Reshaping a nanobody against a gamma-glutamylcyclotransferase AIG2-like domain

The surface covered by this binder was a patchwork of helix, strand and loop, where aromatic and aliphatic side chains lay among polar and acidic ones. It belonged to a gamma-glutamylcyclotransferase AIG2-like domain-containing protein from Rhodobacterales, and the binder was a 118-residue nanobody. Every structure and binding effect here was predicted by a model, and none should be taken as an experimental finding.

The target sequence: MTNFFGYGSLVNLKTHKYLNPHPTEIEGWKREWVSSSIHNIAFLSVIPCNFTILQGMRASTKNIGWHALDSRETGYKRHDLPQYGMQMYIGDPAYIDKNIKKPILLSYLDCVIQGFYQHFGREGVAAFFQTTNNWDHPILDDRNSPQYPRSTILSENELNLVNKHLENL

The starting nanobody: QVQLVESGGGLVQPGGSLRLSCVASGFTISRFFMNWFRQAPGKEREFVAGVNPDGSYQYYADSVKGRFTVSRDDAKNTVYLQMNSLKPEDTGVYYCKRGVYGSSGELWGQGTQVTVSS

Residues are numbered sequentially along each chain, with no antibody numbering scheme. Each design was made from, and compared with, the best one so far, called the reference. Substitutions were always in the nanobody, mostly within its binding loops, CDR1, CDR2 and CDR3.

Design 1. G99→D + Y101→F added an acid to CDR3 and removed a hydroxyl. The starting nanobody could not be placed reliably on the target, so neither old residue had known partners. So, this variant versus the reference: it was predicted to bind more weakly. Its placement was also uncertain, leaving no contacts to explain the difference, and the starting sequence remained the reference.

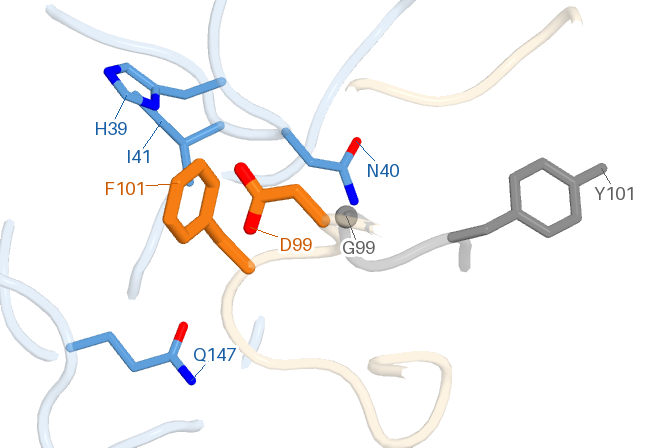
G99→D + Y101→F near target H39, N40, I41 and Q147, with the old binder overlaid on the new pose; in close-ups, old side chains are gray, new ones orange and target residues blue. Throughout, dashed lines are the polar contacts of just the one model drawn; the discussion ignores those that don't recur across predictions.

Design 2. S104→G removed a small CDR3 side chain whose surroundings were likewise unknown. The predicted verdict was an improved binder, and it became the reference. The nanobody now had a defined position on the target, although G104 made no consistent contact. Glycine allows backbone angles that other residues resist, so it may have helped the loop settle.

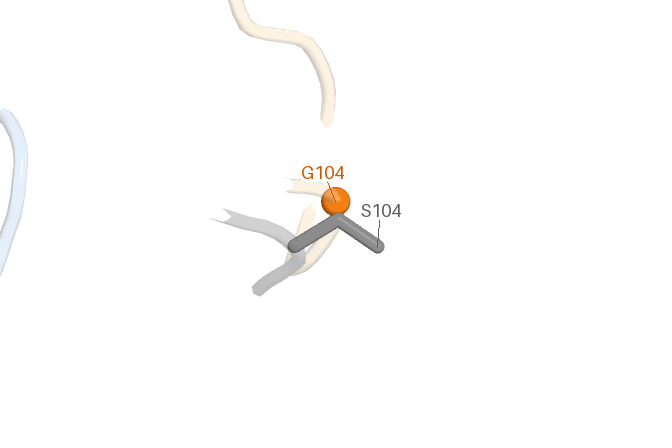
S104→G, with no target residue close enough to be drawn.

Design 3. R31→K + F33→L changed CDR1, where R31 had formed a salt bridge with target E123 and F33 had rested against target P23. Given these substitutions, the variant was expected to surpass the reference in binding by a wide margin, and both were kept. K31 only grazed target F120 and E123, while L33 lay against target P23 and F120. The smaller leucine may have fitted this hydrophobic patch better, but the credit could not be divided between the two changes. The original salt bridge appeared dispensable.

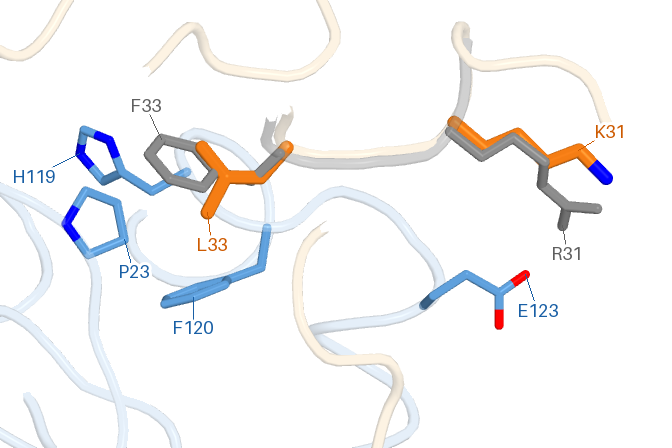
R31→K + F33→L with target P23, H119, F120 and E123.

Design 4. S56→G removed a CDR2 side chain at a position that had hydrogen-bonded to target Q118. According to the prediction, the variant bound far worse than the reference, and it was dropped. It no longer had a dependable position on the target. The lost bond might have contributed, but so might the extra flexibility of a glycine directly after the binder's G55.

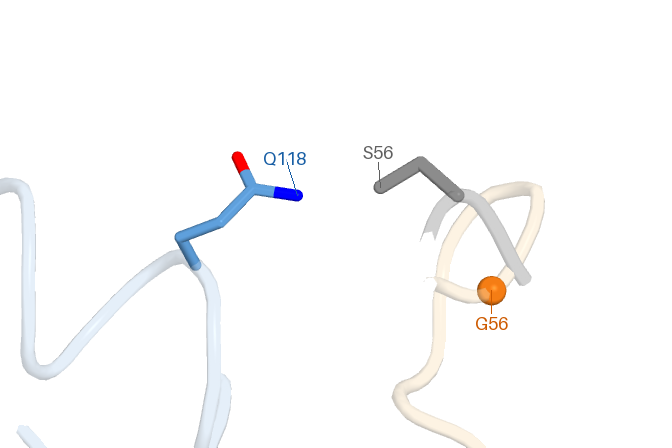
S56→G with target Q118, the variant overlaid on the earlier design's pose.

Design 5. L33→Y + Y101→E replaced the leucine beside target P23 and F120 and the tyrosine lying against target E123. Set against the reference, this variant was predicted to bind much more weakly, so neither change was kept. The model could not settle on a placement. Tyrosine may have crowded the hydrophobic patch, or glutamate may have been repelled by target E123; the pairing left both possibilities open.

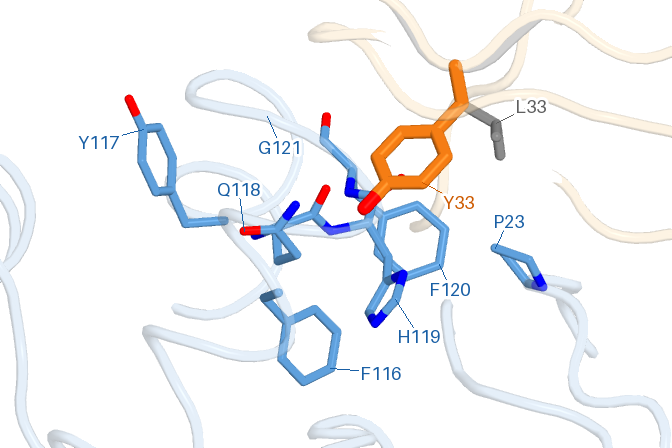
L33→Y near target P23, H119 and F120, the variant overlaid on the earlier design's pose.

Design 6. D54→N neutralized a CDR2 aspartate that had only brushed target Q118. The predicted verdict was a better binder, which became the reference. N54 touched that glutamine just as lightly, while the binder's S56 lost its hydrogen bond to it and Y57 lost its packing against it. These contacts did not explain the gain, though shedding a negative charge may have suited a site with acidic residues. The result also suggested that design 4 had suffered from more than a missing hydrogen bond.

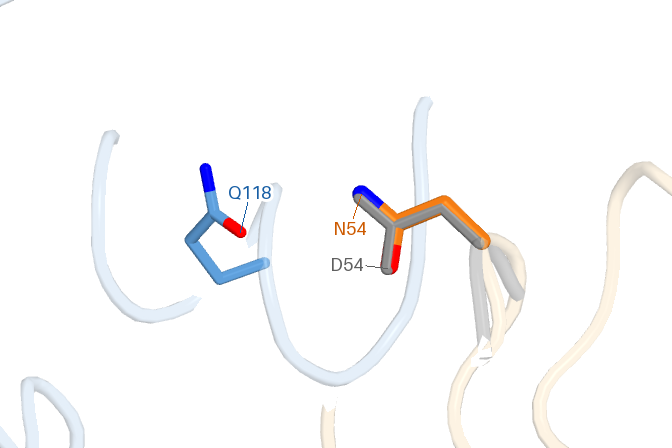
D54→N with target Q118.

Design 7. Y57→H altered a CDR2 tyrosine that had leaned on target L13 and H119. With this substitution, the variant was expected to fall far short of the reference in binding, and the tyrosine stayed. No reliable pose emerged. Histidine is smaller and more polar, and probably could not cover those helical residues as the tyrosine had.

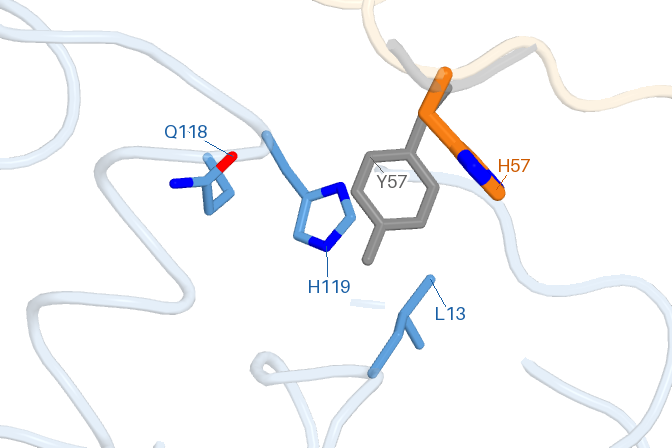
Y57→H with target L13, Q118 and H119, the variant overlaid on the earlier design's pose.

Design 8. L33→W + P53→G enlarged the residue against target P23 and F120 and removed a CDR2 proline that had skimmed the target from Q118 to G121. The prediction had this variant binding far worse than the reference, and it was set aside. W33 kept the leucine's partners, but G53 had no lasting contact. The binder's K31 gained packing against target E123 and its Y57 a hydrogen bond to target Q118, evidently without compensating. Either the tryptophan's bulk or the loss of proline's rigidity could have been responsible.

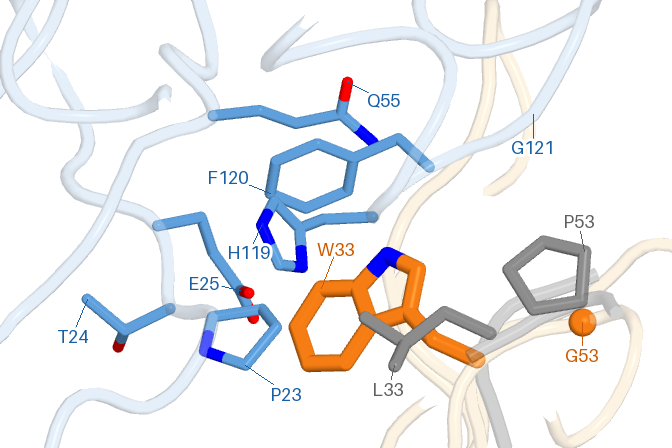
L33→W + P53→G with target P23, E25, H119, F120 and G121.

Design 9. L33→I exchanged the leucine against target P23 and F120 for its isomer. This variant versus the reference, then: it was predicted to bind more weakly, and leucine was retained. I33 reached the same partners, and the binder's framework D62 gained contact with target N20, so the contacts offered no clear cause. Isoleucine branches closer to the backbone, which suggested that shape mattered here as well as hydrophobicity.

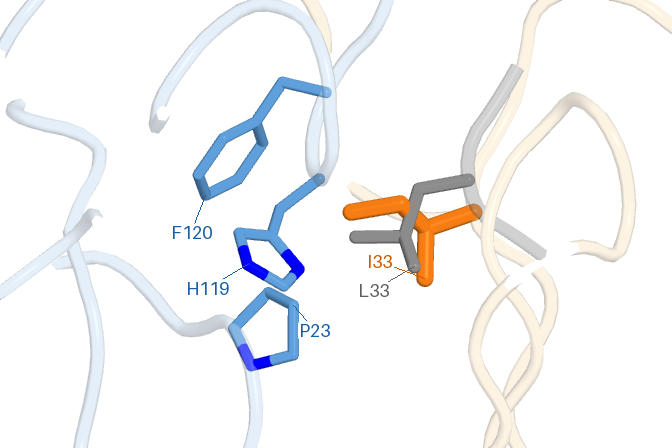
L33→I with target P23, H119 and F120.

Design 10. Y59→W replaced a CDR2 tyrosine that had nestled against target H22, P23 and H119 and hydrogen-bonded to H119. The predicted verdict was a severely impaired binder, and the reference was unchanged. The variant could not be docked with confidence. Tryptophan is aromatic too, but its larger ring and missing hydroxyl probably spoiled the fit between the target's strand and helix.

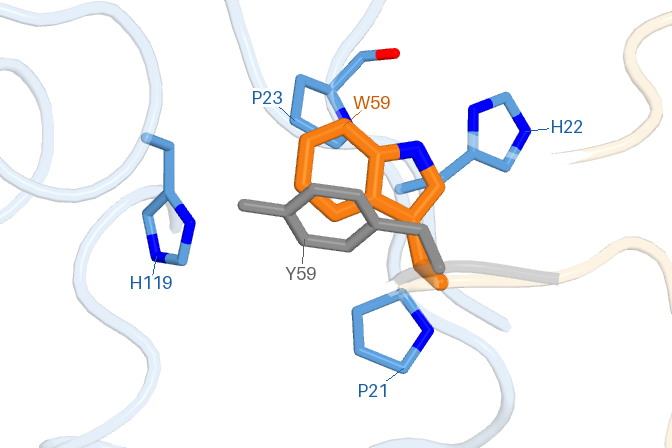
Y59→W with target P21, H22, P23 and H119, the variant overlaid on the earlier design's pose.

Design 11. V100→G + Y101→N shrank neighboring CDR3 residues. V100 had touched target I53 and made a backbone hydrogen bond to target Q55, while Y101 had rested on target E123. Given this pair, the variant was expected to bind better than the reference, and it took over that role. The backbone of G100 now bonded to target E25, and N101 lay against target Q55 and A127. The binder's G102 gained a backbone-to-backbone hydrogen bond with target I53, while its D62 traded a hydrogen bond to target N20 for packing. Together, the smaller residues may have let CDR3 lie closer along the target's strand.

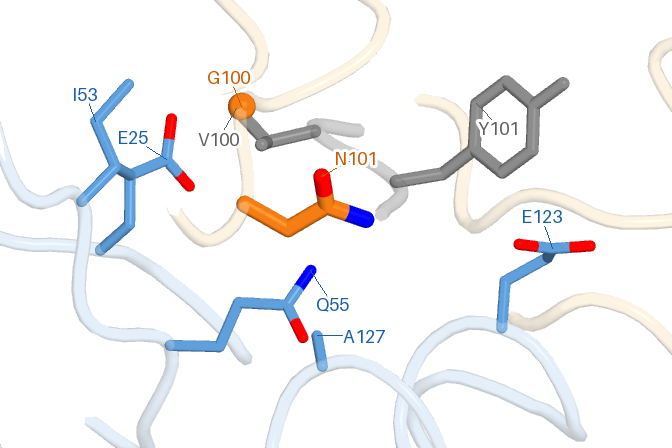
V100→G + Y101→N with target E25, I53, Q55, E123 and A127.

Design 12. N101→R + G105→H changed the asparagine beside target Q55 and A127 and a CDR3 glycine in glancing contact with target I53. According to the prediction, the variant bound better than the reference, and both substitutions were carried forward. R101 kept the asparagine's partners and also reached target E123. H105 still only grazed target I53, and the binder's L33 lost contact with target F120. A long, positive side chain near the glutamate was a plausible source of the gain, but no salt bridge was seen, and the histidine may have contributed.

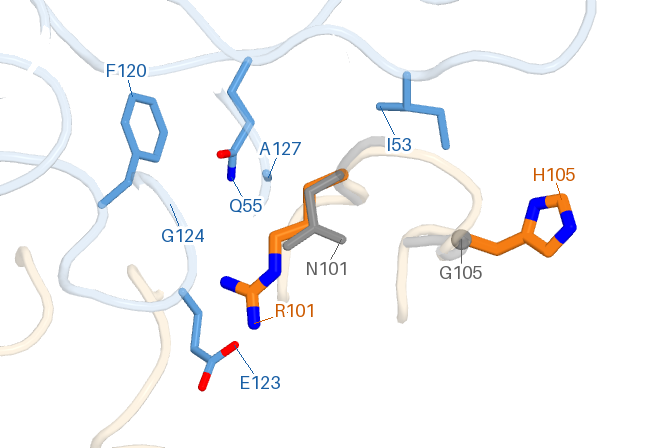
N101→R + G105→H with target I53, Q55, E123 and A127.

Design 13. Y59→D put a short acid in place of the ring that had contacted target H22, P23 and H119, including its hydrogen bond to H119. Compared with the reference, the variant was predicted to bind much more weakly, and it was discarded. Its position on the target became uncertain. With both a larger aromatic and a small polar residue faring badly, this spot seemed to need tyrosine's combination of ring size and hydroxyl.

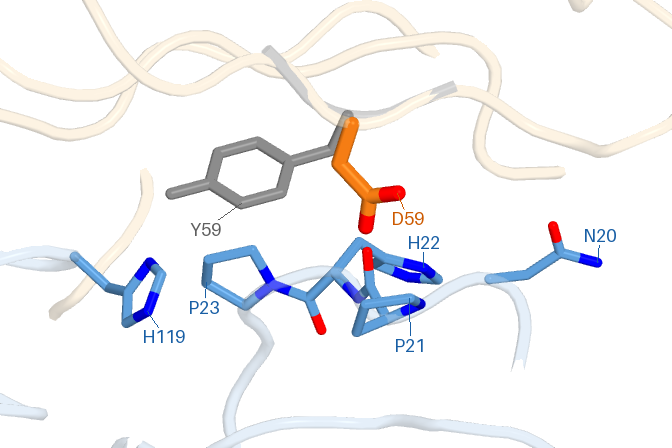
Y59→D with target H22, P23 and H119, the variant overlaid on the earlier design's pose.

Design 14. L33→M + G102→T altered the leucine against target P23 and the glycine whose backbone had bonded to that of target I53. The predicted verdict was a much poorer binder, and neither change survived. M33 still met target P23, and T102 kept the backbone bond while adding contacts with target Q55, A127 and T131. The binder's G100 gained a backbone bond to target Q55, but its R101 lost contact with that residue. Threonine may have displaced the arginine, or the flexible methionine may have fitted less well. New contacts alone did not ensure a better prediction.

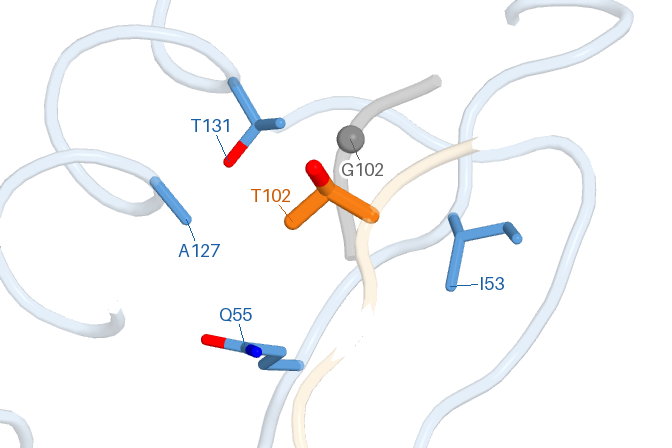
G102→T with target I53, Q55, A127 and T131.

Design 15. R101→L + G104→W made CDR3 more hydrophobic, replacing the arginine that had spanned target Q55, E123 and A127 and a glycine that had just brushed target I53. With these changes, the variant was expected to bind far less well than the reference, which stayed in place. L101 touched only target E123, and W104 found no stable partner. The binder's G100 gained a backbone bond to target Q55, but its G102 lost the one to target I53. Either substitution could have disturbed the loop's fit along the strand.

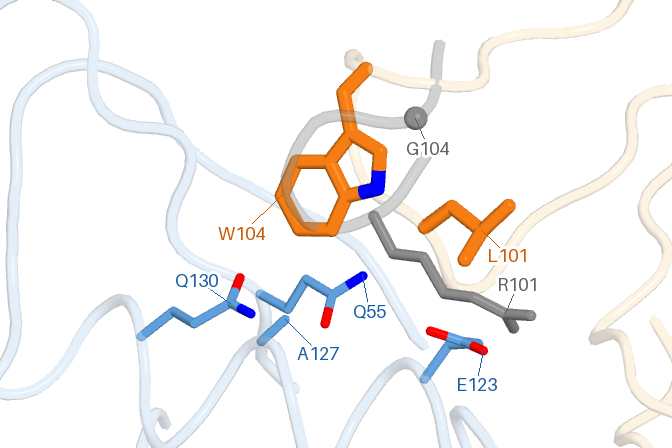
R101→L + G104→W with target Q55, E123, A127 and Q130, the old binder overlaid on the new pose.

Design 16. Q58→P + R101→D put proline at a CDR2 position with no regular target contact and reversed the charge beside target Q55, E123 and A127. By the prediction, this variant bound far worse than the reference, and it was not kept. No trustworthy pose was found. Repulsion from target E123 would be consistent with design 5, but proline could also have distorted the backbone between the binder's Y57 and Y59.

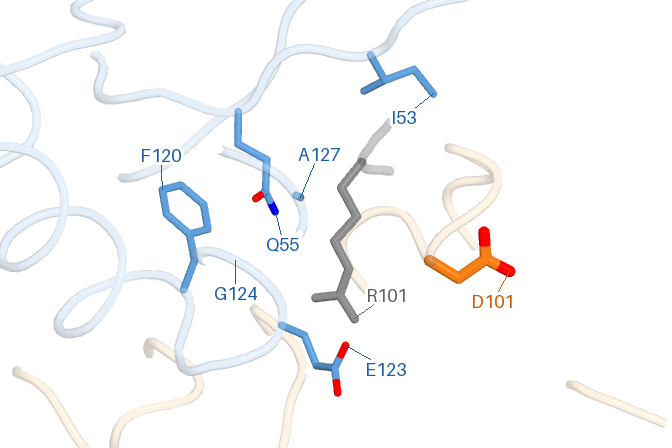
R101→D with target I53, Q55, E123 and A127, the variant overlaid on the earlier design's pose.

Design 17. Y59→W + H105→F replaced the tyrosine against target H22, P23 and H119 and the histidine at the fringe of target I53. So, this variant versus the reference: it was predicted to bind much more weakly, and it was dropped. It could not be positioned reliably. Since Y59→W alone had done similar damage in design 10, little could be concluded about the phenylalanine.

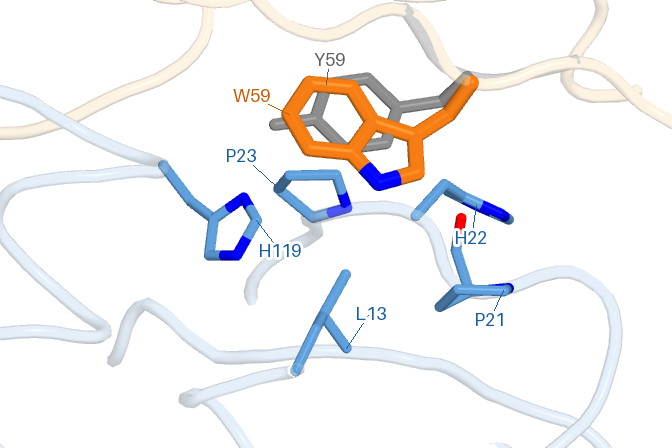
Y59→W with target L13, P21, H22, P23 and H119, the variant overlaid on the earlier design's pose.

The best overall was design 12, which differed from the start by R31→K + F33→L + D54→N + V100→G + Y101→R + S104→G + G105→H. It had a confidently modelled interface and was predicted to bind far better than the starting nanobody.

Its sequence: QVQLVESGGGLVQPGGSLRLSCVASGFTISKFLMNWFRQAPGKEREFVAGVNPNGSYQYYADSVKGRFTVSRDDAKNTVYLQMNSLKPEDTGVYYCKRGGRGSGHELWGQGTQVTVSS

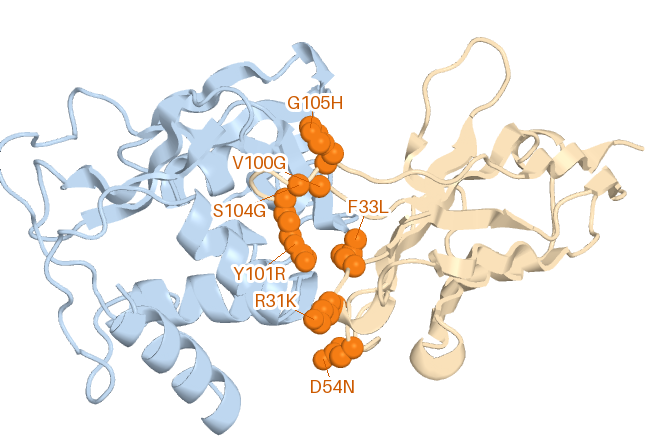
The whole final complex, with the target in pale blue, the binder in pale orange and side chains that differ from the start as orange spheres.

What the predictions favored most clearly was tyrosine at binder positions 57 and 59, with Y57 against target H119 and Y59 covering target H22, P23 and H119 and hydrogen-bonding to H119. Nearby, the binder's N52 bonded to the backbone of target Q118, and its P53 lay against target F120 and G121. Serine was preferred to glycine at binder position 56, and asparagine to aspartate at 54. Against target P23, the favored residue was leucine at binder position 33, although only its comparison with isoleucine was isolated.

In CDR3, the predictions favored glycine at 104, and the best design also had glycines at 100 and 102, the latter bonded backbone to backbone with target I53. The target's acids were met by positive side chains: binder K31 and R101 lay against E123, and binder K97 formed a salt bridge with E25. The framework added F47 against target H22, and D62 and K65 at target N20. These framework residues and K97 were never varied, nor was the binder's E106, whose like charge sat close to target E25.

The predictions argued most firmly against replacing either CDR2 tyrosine. They also cautioned against large aromatics at binder position 33, acids at 101 and added bulk at 102 or 104, though each of those warnings came from paired substitutions.